Recognition of a sigma-70 region 2 domain by an antibody Fv

The surface this antibody covers is mostly helical, with a short loop along one edge, and mixes exposed hydrophobic side chains with arginines and lysines. It belongs to an RNA polymerase sigma-70 region 2 domain-containing protein from Eubacteriales.

Target sequence: MNDETIVSLYWARDESAIAETSSKYGGLCNHIANYILSNYQDREECINDTYLAVWNAIPDKHPNRFSVFLSRIVRNLALKKYEYISAAKRNPSVVTSLEELGD

Starting Fv: VH: EVQLVESGGGLVQPGGSLRLSCAASGFNLRVYRIHWVRQAPGKGLEWVASIEPFIDATSYADSVKGRFTISADTSKNTAYLQMNSLRAEDTAVYYCAREEIYVASPSGFVSTLLYWGQGTLVTVSS VL: DIQMTQSPSSLSASVGDRVTITCRASQSIDDYLAWYQQKPGKAPKLLIYSTSSLQSGVPSRFSGSRSGTDFTLTISSLQPEDFATYYCQQDLNFDSPYTFGQGTKVEIK

In silico complex, binder last:
């Protein structure tokens, strides 16, 4: 499926847009996330957050190059998670507290 | 700490070429989008070009398309702006800047230029 | 193409004055606008992102707002260090060129 058709599914609020994005660009998203994040769960969460972010962003944003748009979102979310993880390593008590709150 | 240092500016004749460098430190250039922004003397800011090194994606302002080439050498943590067929109107201070993306909500992405170098002066004159 | 029209091109003000600078977008850009401060011989400095969000380390006398396609930077009480040129910048689409306003110079009266 070409990128214009995928974007039109997002415009139509058709949830199959997420599946088509994952089918065509899941490899790209994994590649970017693997470069930045070492933990499998963190990468998987990052990629799921990426699809949600694209779903919510497309009504306002009109990407000319969908793969570049997608790459910037997954990269940004991976970097944000990396920064959070790096801060938690410097202060392990913060990580323990957040995990307890999240459960 | 995040730092960007431009170099390679100087005096060049019309039609000449010049290569600018943007040496990055405190972050991995491969995973950040880098921009060149110029400012002619007494004038405003003009975006010139950008590169996303991880996927080698580039963009150019119409005023420089076909004459300027942005590139990156991630092993040296350095971005470049190759400027060919230079014109008098290319005279400016050239800044490199690192893009920062803010997520205010699931749909609220904002791209800004948070970190800037000091700039390097390019003068195109006979 | 999204054009950013900034006004005024310059203004004169005294320390303690309330200063207002306007930037108008040629079409809807939602909240995707940033403000920068630039002093002579220096690189621009980010003040505000996403219309009204204050960048870390920026004094609270700076604020931003929007009414439709009109964006406003306000300095509630001008300080000596605030004499500078201010630029707006839009970023509606990530893969589009950035567009800057023409700048507003704030000068000592």
């Amino acid at each position: 499926m070409n990128d214009e058709t995928i974007v039109s599914l997002y415009w139509a609020r058709d949830e199959s847009a997420i599946a088509e994005t994952s089918s065509k660009y899941g490899g790209l998203c994994n590649h970017i996330a693997n470069y930045i994040l070492s933990n499998y769960q963190d990468r998987e969460e990052c990629i799921n957050d990426t699809y949600l972010a694209v779903w919510n962003a497309i009504p306002d944003k009109h990407p000319n190059r969908f793969s570049v748009f997608l790459s910037r979102i997954v990269r940004n979310l991976a970097l944000k998670k990396y920064e959070y993880i790096s801060a938690a390593k410097r202060n392990p008590s913060v990580v323990t507290s957040l995990e307890e709150l999240g459960d | 700490e995040v730092q960007l240092v431009e170099s390679g500016g100087g005096l060049v004749q019309p039609g000449g070429s010049l290569r600018l460098s943007c040496a990055a430190s405190g972050f991995n250039l491969r995973v950040y989008r880098i921009h060149w922004v110029r400012q002619a003397p007494g004038k405003g800011l003009e975006w010139v070009a950008s590169i996303e090194p991880f996927i080698d994606a580039t963009s150019y302002a119409d005023s420089v398309k076909g004459r300027f080439t942005i590139s990156a050498d991630t092993s040296k943590n350095t971005a470049y702006l190759q400027m060919n067929s230079l014109r008098a109107e290319d005279t400016a201070v050239y800044y490199c800047a690192r893009e920062e993306i803010y997520v205010a909500s699931p749909s609220g992405f904002v791209s800004t230029l948070l970190y800037w170098g000091q700039g390097t002066l390019v003068t195109v004159s006979s | 193409d999204i054009q950013m029209t900034q006004s005024p091109s310059s203004l004169s003000a005294s320390v303690g004055d309330r200063v207002t600078i306007t930037c108008r977008a040629s079409q809807s850009i939602d909240d995707y606008l940033a403000w920068y401060q630039q002093k002579p011989g220096k690189a621009p400095k980010l003040l505000i992102y996403s219309t009204s969000s204050l960048q870390s380390g920026v004094p609270s006398r700076f604020s931003g707002s929007r009414s439709g396609t009109d964006f406003t930077l306000t300095i509630s009480s001008l300080q000596p260090e605030d004499f500078a040129t201010y630029y707006c910048q839009q970023d509606l689409n990530f893969d589009s060129p950035y567009t800057f306003g023409q700048g507003t110079k704030v000068e000592i009266k």

Heavy-chain residues carry the prefix H:, light-chain residues L:, and target residues none. Numbering runs sequentially along each chain and follows no antibody scheme. Every structure and outcome here is a computed prediction, not a laboratory measurement. Each step makes one or two swaps in the template, the best design so far, and is judged against it.

Versus the starting template, H:Phe54Met is predicted to bind about equally well. The phenylalanine in CDR-H2 rests against His31, Ile32 and Tyr35, and methionine keeps Ile32 and Tyr35 while giving up His31. A flexible nonpolar side chain can apparently stand in for the ring. The template is unchanged.

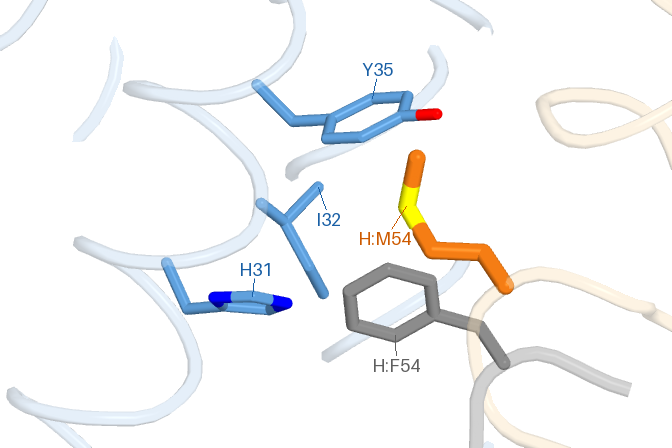
H:Phe54Met beside His31, Ile32 and Tyr35, with the old side chain gray, the new one orange and target residues blue. Each close-up shows one of several predicted models, with close polar atoms joined by dashes; the text counts only contacts that most of the models share.

For H:Glu99Lys with H:Ile101His, both in CDR-H3, the computed verdict is unfavorable. The glutamate forms salt bridges with Arg72 and Arg75, whereas lysine finds no lasting partner. Position 101 trades Asn76 for Leu79, and the antibody adopts a different pose. Reversing a charge beside arginines is a plausible cause, though the swaps are not separated. Neither is kept.

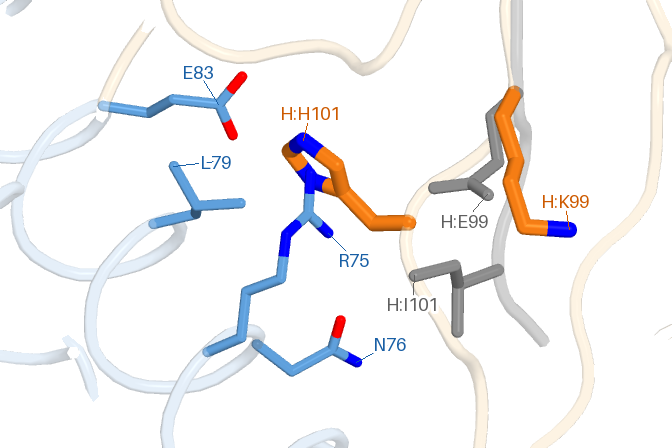
H:Glu99Lys and H:Ile101His with Arg75, Asn76, Leu79 and Glu83, the old binder laid onto the new pose.

The variant carrying L:Asp91Tyr and L:Asp95Pro in CDR-L3 is expected to lose affinity. Position 91 makes no stable contact in either form. L:Asp95, however, lies against Pro63 and Asn64 and hydrogen-bonds to the backbone of Asn64 and Arg65. Proline loses all of this and the pose shifts, suggesting that the aspartate helps anchor the light chain to the target's loop. The pair is dropped.

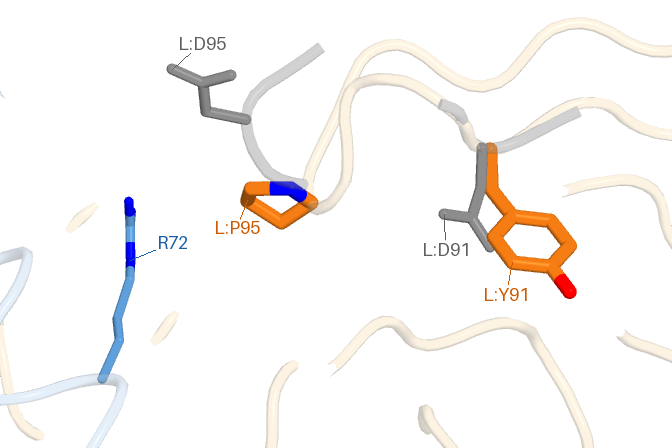
L:Asp91Tyr and L:Asp95Pro with Arg72, the old binder laid onto the new pose.

If H:Glu99Leu and L:Tyr32Ser are made, the antibody is predicted to bind far worse. Leucine cannot form the glutamate's salt bridges, and serine lacks the CDR-L1 ring that leans on Lys61. No reliable placement on the target emerges, so the new contacts cannot be read. The template stands.

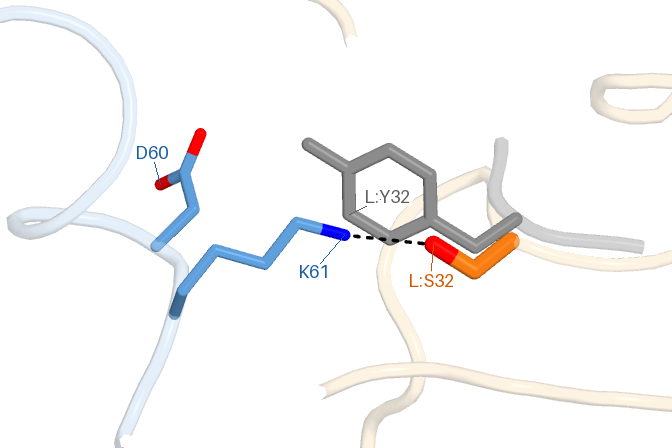
L:Tyr32Ser with Asp60 and Lys61.

Adding H:Val31Leu and H:Tyr102Phe should make modelled binding tighter. Like valine, the leucine in CDR-H1 sits against Tyr35, Ile36 and Leu79, with a backbone hydrogen bond to Arg75. Position 102 in CDR-H3 has no persistent contact before or after, while H:Glu52 newly presses on Arg72. The larger leucine may fill the hydrophobic patch more fully, but the credit belongs to the pair. Both swaps enter the template.

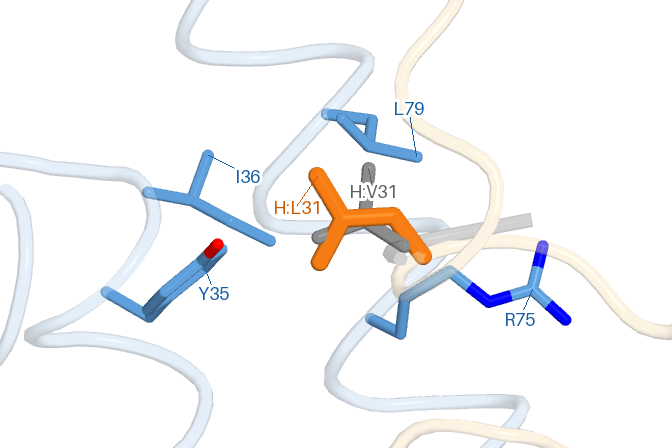
H:Val31Leu with Tyr35, Ile36, Arg75 and Leu79.

Against this new template, H:Tyr32Asp with H:Pro106Lys is predicted to bind far worse. The CDR-H1 tyrosine covers Leu79, and the CDR-H3 proline only grazes Asn56. Neither replacement holds a contact, and H:Glu99 loses its salt bridge to Arg75. A short, charged side chain is probably a poor partner for leucine, and removing proline may also loosen the loop. Both are discarded.

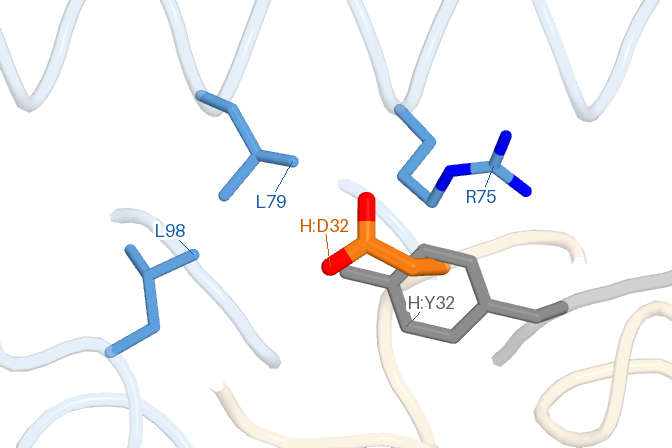
H:Tyr32Asp with Arg75, Leu79 and Leu98.

Looking at H:Ile101Thr with L:Asn93Tyr, the predicted effect on binding is unfavorable. Threonine stays against Asn76 and adds a hydrogen bond to it. In CDR-L3, tyrosine still touches His62 but loses the asparagine's hydrogen bond to that residue's backbone. This exchange of polar contacts does not reveal which swap is costly, and neither is retained.

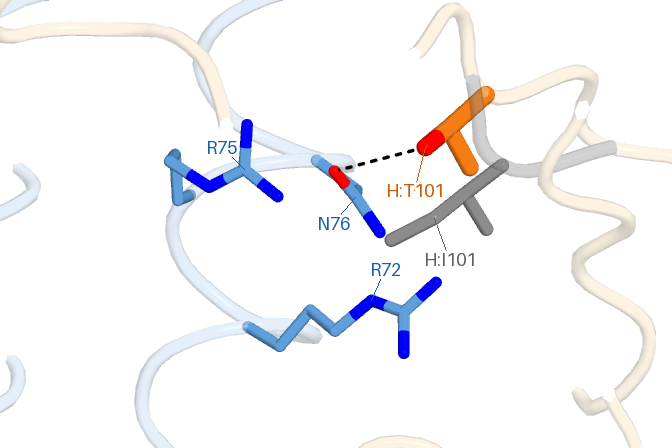
H:Ile101Thr with Arg72, Arg75 and Asn76.

The variant with H:Arg33Thr and L:Tyr32Gln is expected to gain affinity. The CDR-H1 arginine crowds Arg72, positive charge against positive charge, whereas threonine hydrogen-bonds to Arg75. Nearby, H:Glu52 and H:Ile55 both reach Ser71. The glutamine gives up the tyrosine's hydrogen bond to Asp60 and only brushes Lys61. Relief of repulsion is the likeliest explanation, although neither swap is tested alone. Both join the template.

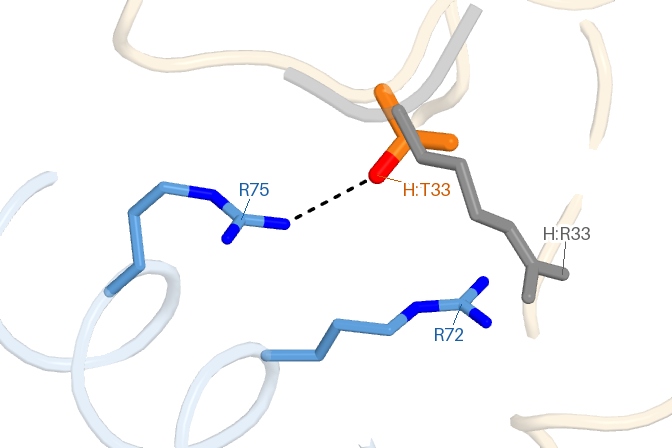
H:Arg33Thr with Arg72 and Arg75.

If L:Asp30Ser is made, the antibody is predicted to bind about as well as before. The CDR-L1 aspartate sits near the similarly charged Asp60, which serine meets only lightly. Elsewhere, H:Asn28 loses its hydrogen bond to Tyr35. Repulsion at this edge may be mild because water screens it. The aspartate stays.

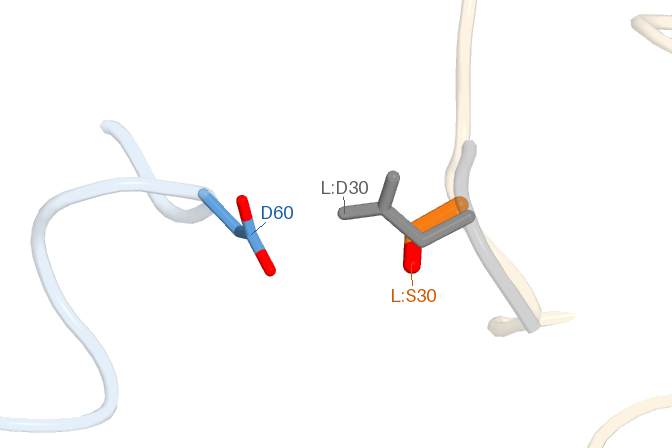
L:Asp30Ser with Asp60.

Adding H:Phe54Tyr and L:Asp91Trp should weaken computed binding. Tyrosine keeps Ile32 and Tyr35 but leaves His31 for Ser71 and Arg75, while H:Glu52 loses its salt bridge to Arg75 and its hydrogen bond to Ser71. The added hydroxyl may intrude on that polar network. Tryptophan, like the aspartate, makes no stable target contact, though its bulk could matter indirectly. The template is unchanged.

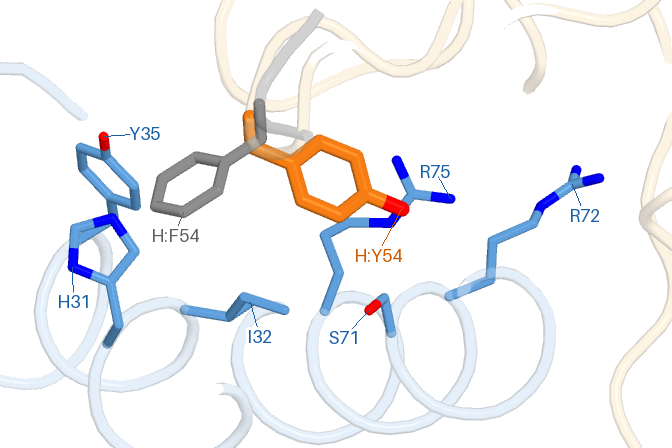
H:Phe54Tyr with His31, Ile32, Tyr35, Ser71, Arg72 and Arg75.

Versus the template, H:Leu31Arg with L:Ser96Tyr is predicted to bind far worse. Arginine keeps Tyr35 and the backbone bond to Arg75, and touches Leu79 instead of Ile36. In CDR-L3, serine's hydrogen bond to Asn64 gives way to glancing contacts with Asn64, Val68 and Arg72, and H:Ile55 leaves Val68 and Ser71. A positive charge on a hydrophobic patch beside Arg75 is likely costly, as the bulky tyrosine may be. A new salt bridge from L:Asp91 to Arg72 does not rescue the pair, which is dropped.

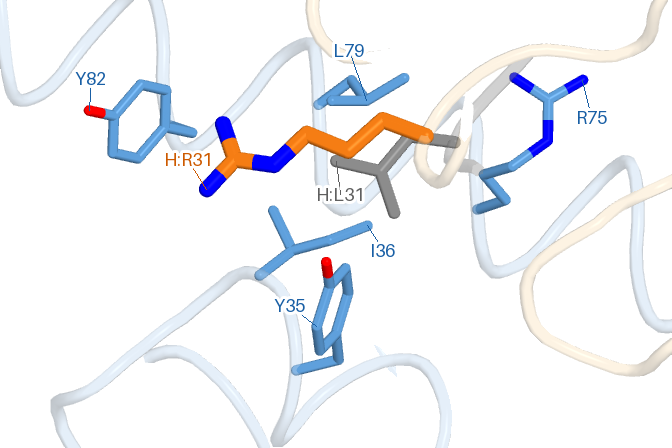
H:Leu31Arg with Tyr35, Ile36, Arg75, Leu79 and Tyr82.

For H:Thr33Tyr, the computed verdict is unfavorable. The hydrogen bond to Arg75 is replaced by a ring lying against Arg72, while H:Glu52 loses Ser71 and H:Ile55 loses Val68. Tyrosine and the original arginine are both large and both press on Arg72, so size may matter here as well as charge. Threonine remains.

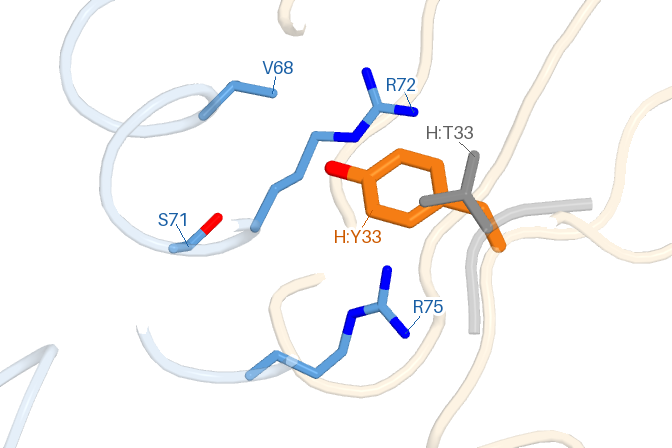
H:Thr33Tyr with Val68, Ser71, Arg72 and Arg75.

The H:Ser107Asp variant is expected to lose affinity. Both side chains merely skim Asn56 and Ala57 from CDR-H3, so the contacts do not explain the loss. One possibility is that the carboxylate sheds water without gaining a positive partner. Serine is kept.

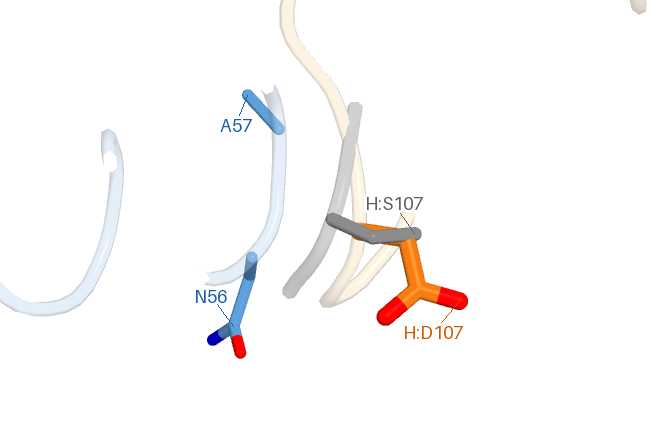
H:Ser107Asp with Asn56 and Ala57.

If H:Ile101Thr is made on its own, the antibody is predicted to bind worse. Threonine again touches Asn76 and hydrogen-bonds to it, while the bonds from H:Asn28 to Tyr35 and from H:Glu52 to Ser71 lapse. The new bond apparently does not repay the loss of nonpolar surface, which may also account for part of the earlier paired result. Isoleucine stays.

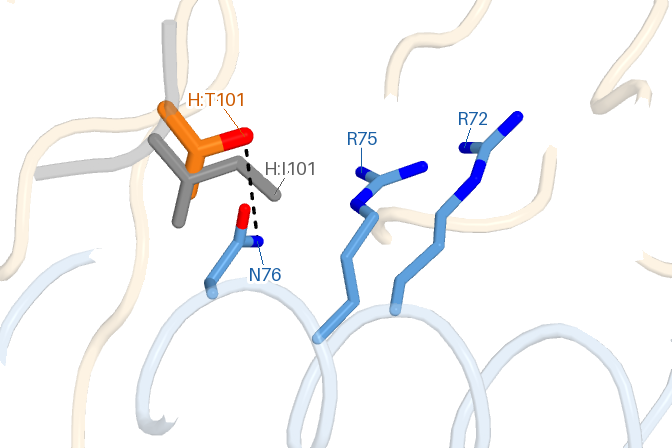
H:Ile101Thr with Arg72, Arg75 and Asn76.

Adding H:Leu113Phe should make modelled binding tighter. Neither side chain at this CDR-H3 position holds a target contact, yet CDR-L3 rearranges. L:Phe94 reaches Ile73, L:Asp95 forms a salt bridge with Arg65, and L:Tyr98 hydrogen-bonds to Arg72, while some contacts with Lys61, Pro63 and Ser71 are lost. The ring probably acts indirectly, by changing how the antibody's loops fit together. It enters the template.

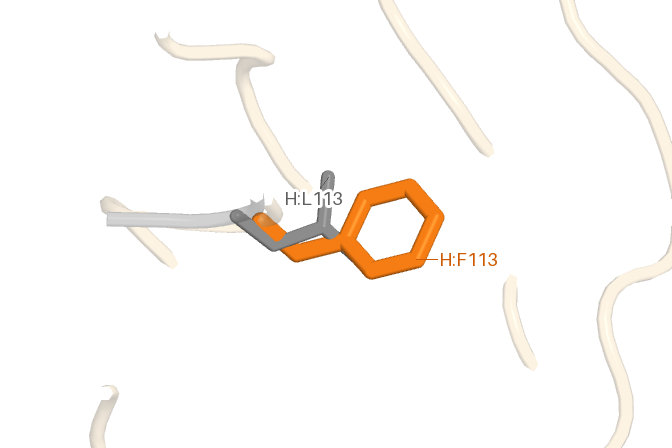
H:Leu113Phe, with no target residue close enough to be drawn.

Versus that template, H:Ile101Val is predicted to bind about equally well. Valine keeps the contact with Asn76 and adds a backbone hydrogen bond to Lys80, while H:Glu99 loses its salt bridge to Arg75. Valine is nearly the shape of threonine, so their different outcomes suggest that nonpolar character matters more than length here. The swap is not carried forward.

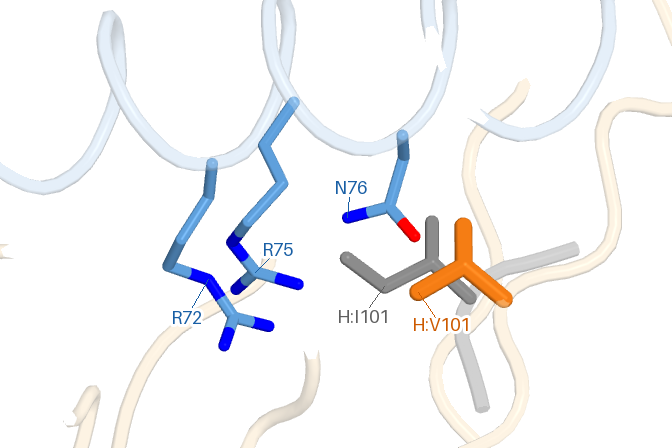
H:Ile101Val with Arg72, Arg75 and Asn76.

The best design overall combines H:Val31Leu, H:Arg33Thr, H:Tyr102Phe, H:Leu113Phe and L:Tyr32Gln. It is predicted to bind far better than the starting antibody, and its interface is modelled with confidence.

Final Fv: VH: EVQLVESGGGLVQPGGSLRLSCAASGFNLRLYTIHWVRQAPGKGLEWVASIEPFIDATSYADSVKGRFTISADTSKNTAYLQMNSLRAEDTAVYYCAREEIFVASPSGFVSTFLYWGQGTLVTVSS VL: DIQMTQSPSSLSASVGDRVTITCRASQSIDDQLAWYQQKPGKAPKLLIYSTSSLQSGVPSRFSGSRSGTDFTLTISSLQPEDFATYYCQQDLNFDSPYTFGQGTKVEIK

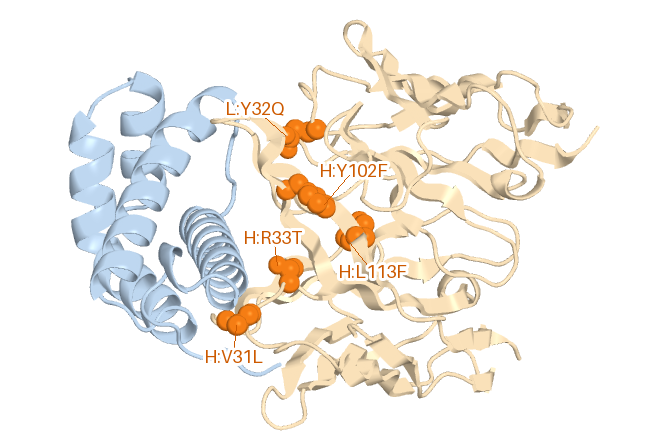
The whole final complex, with the target pale blue, the binder pale orange and side chains that differ from the start as orange spheres.

On this target, the predictions favor an acidic, uncrowded setting for Arg72 and Arg75, provided by glutamates at H:52 and H:99 and a small, neutral, polar residue at H:33. The patch formed by Ile32, Tyr35, Ile36 and Leu79 suits hydrophobic cover, with leucine at H:31, a ring at H:32, and phenylalanine or methionine at H:54. Isoleucine or valine at H:101 and serine at H:107 are preferred. In the light chain, aspartate at L:95 holds Arg65, and phenylalanine at L:94, never varied, lies against Phe69, Arg72 and Ile73. Away from direct contact, phenylalanine is favored over leucine at H:113.

The predictions disfavor bulk at H:33, threonine at H:101 and aspartate at H:107. Paired swaps also argue, less directly, against removing the acids at H:99 or L:95, and against placing charge on the hydrophobic patch or positive charge beside the arginines.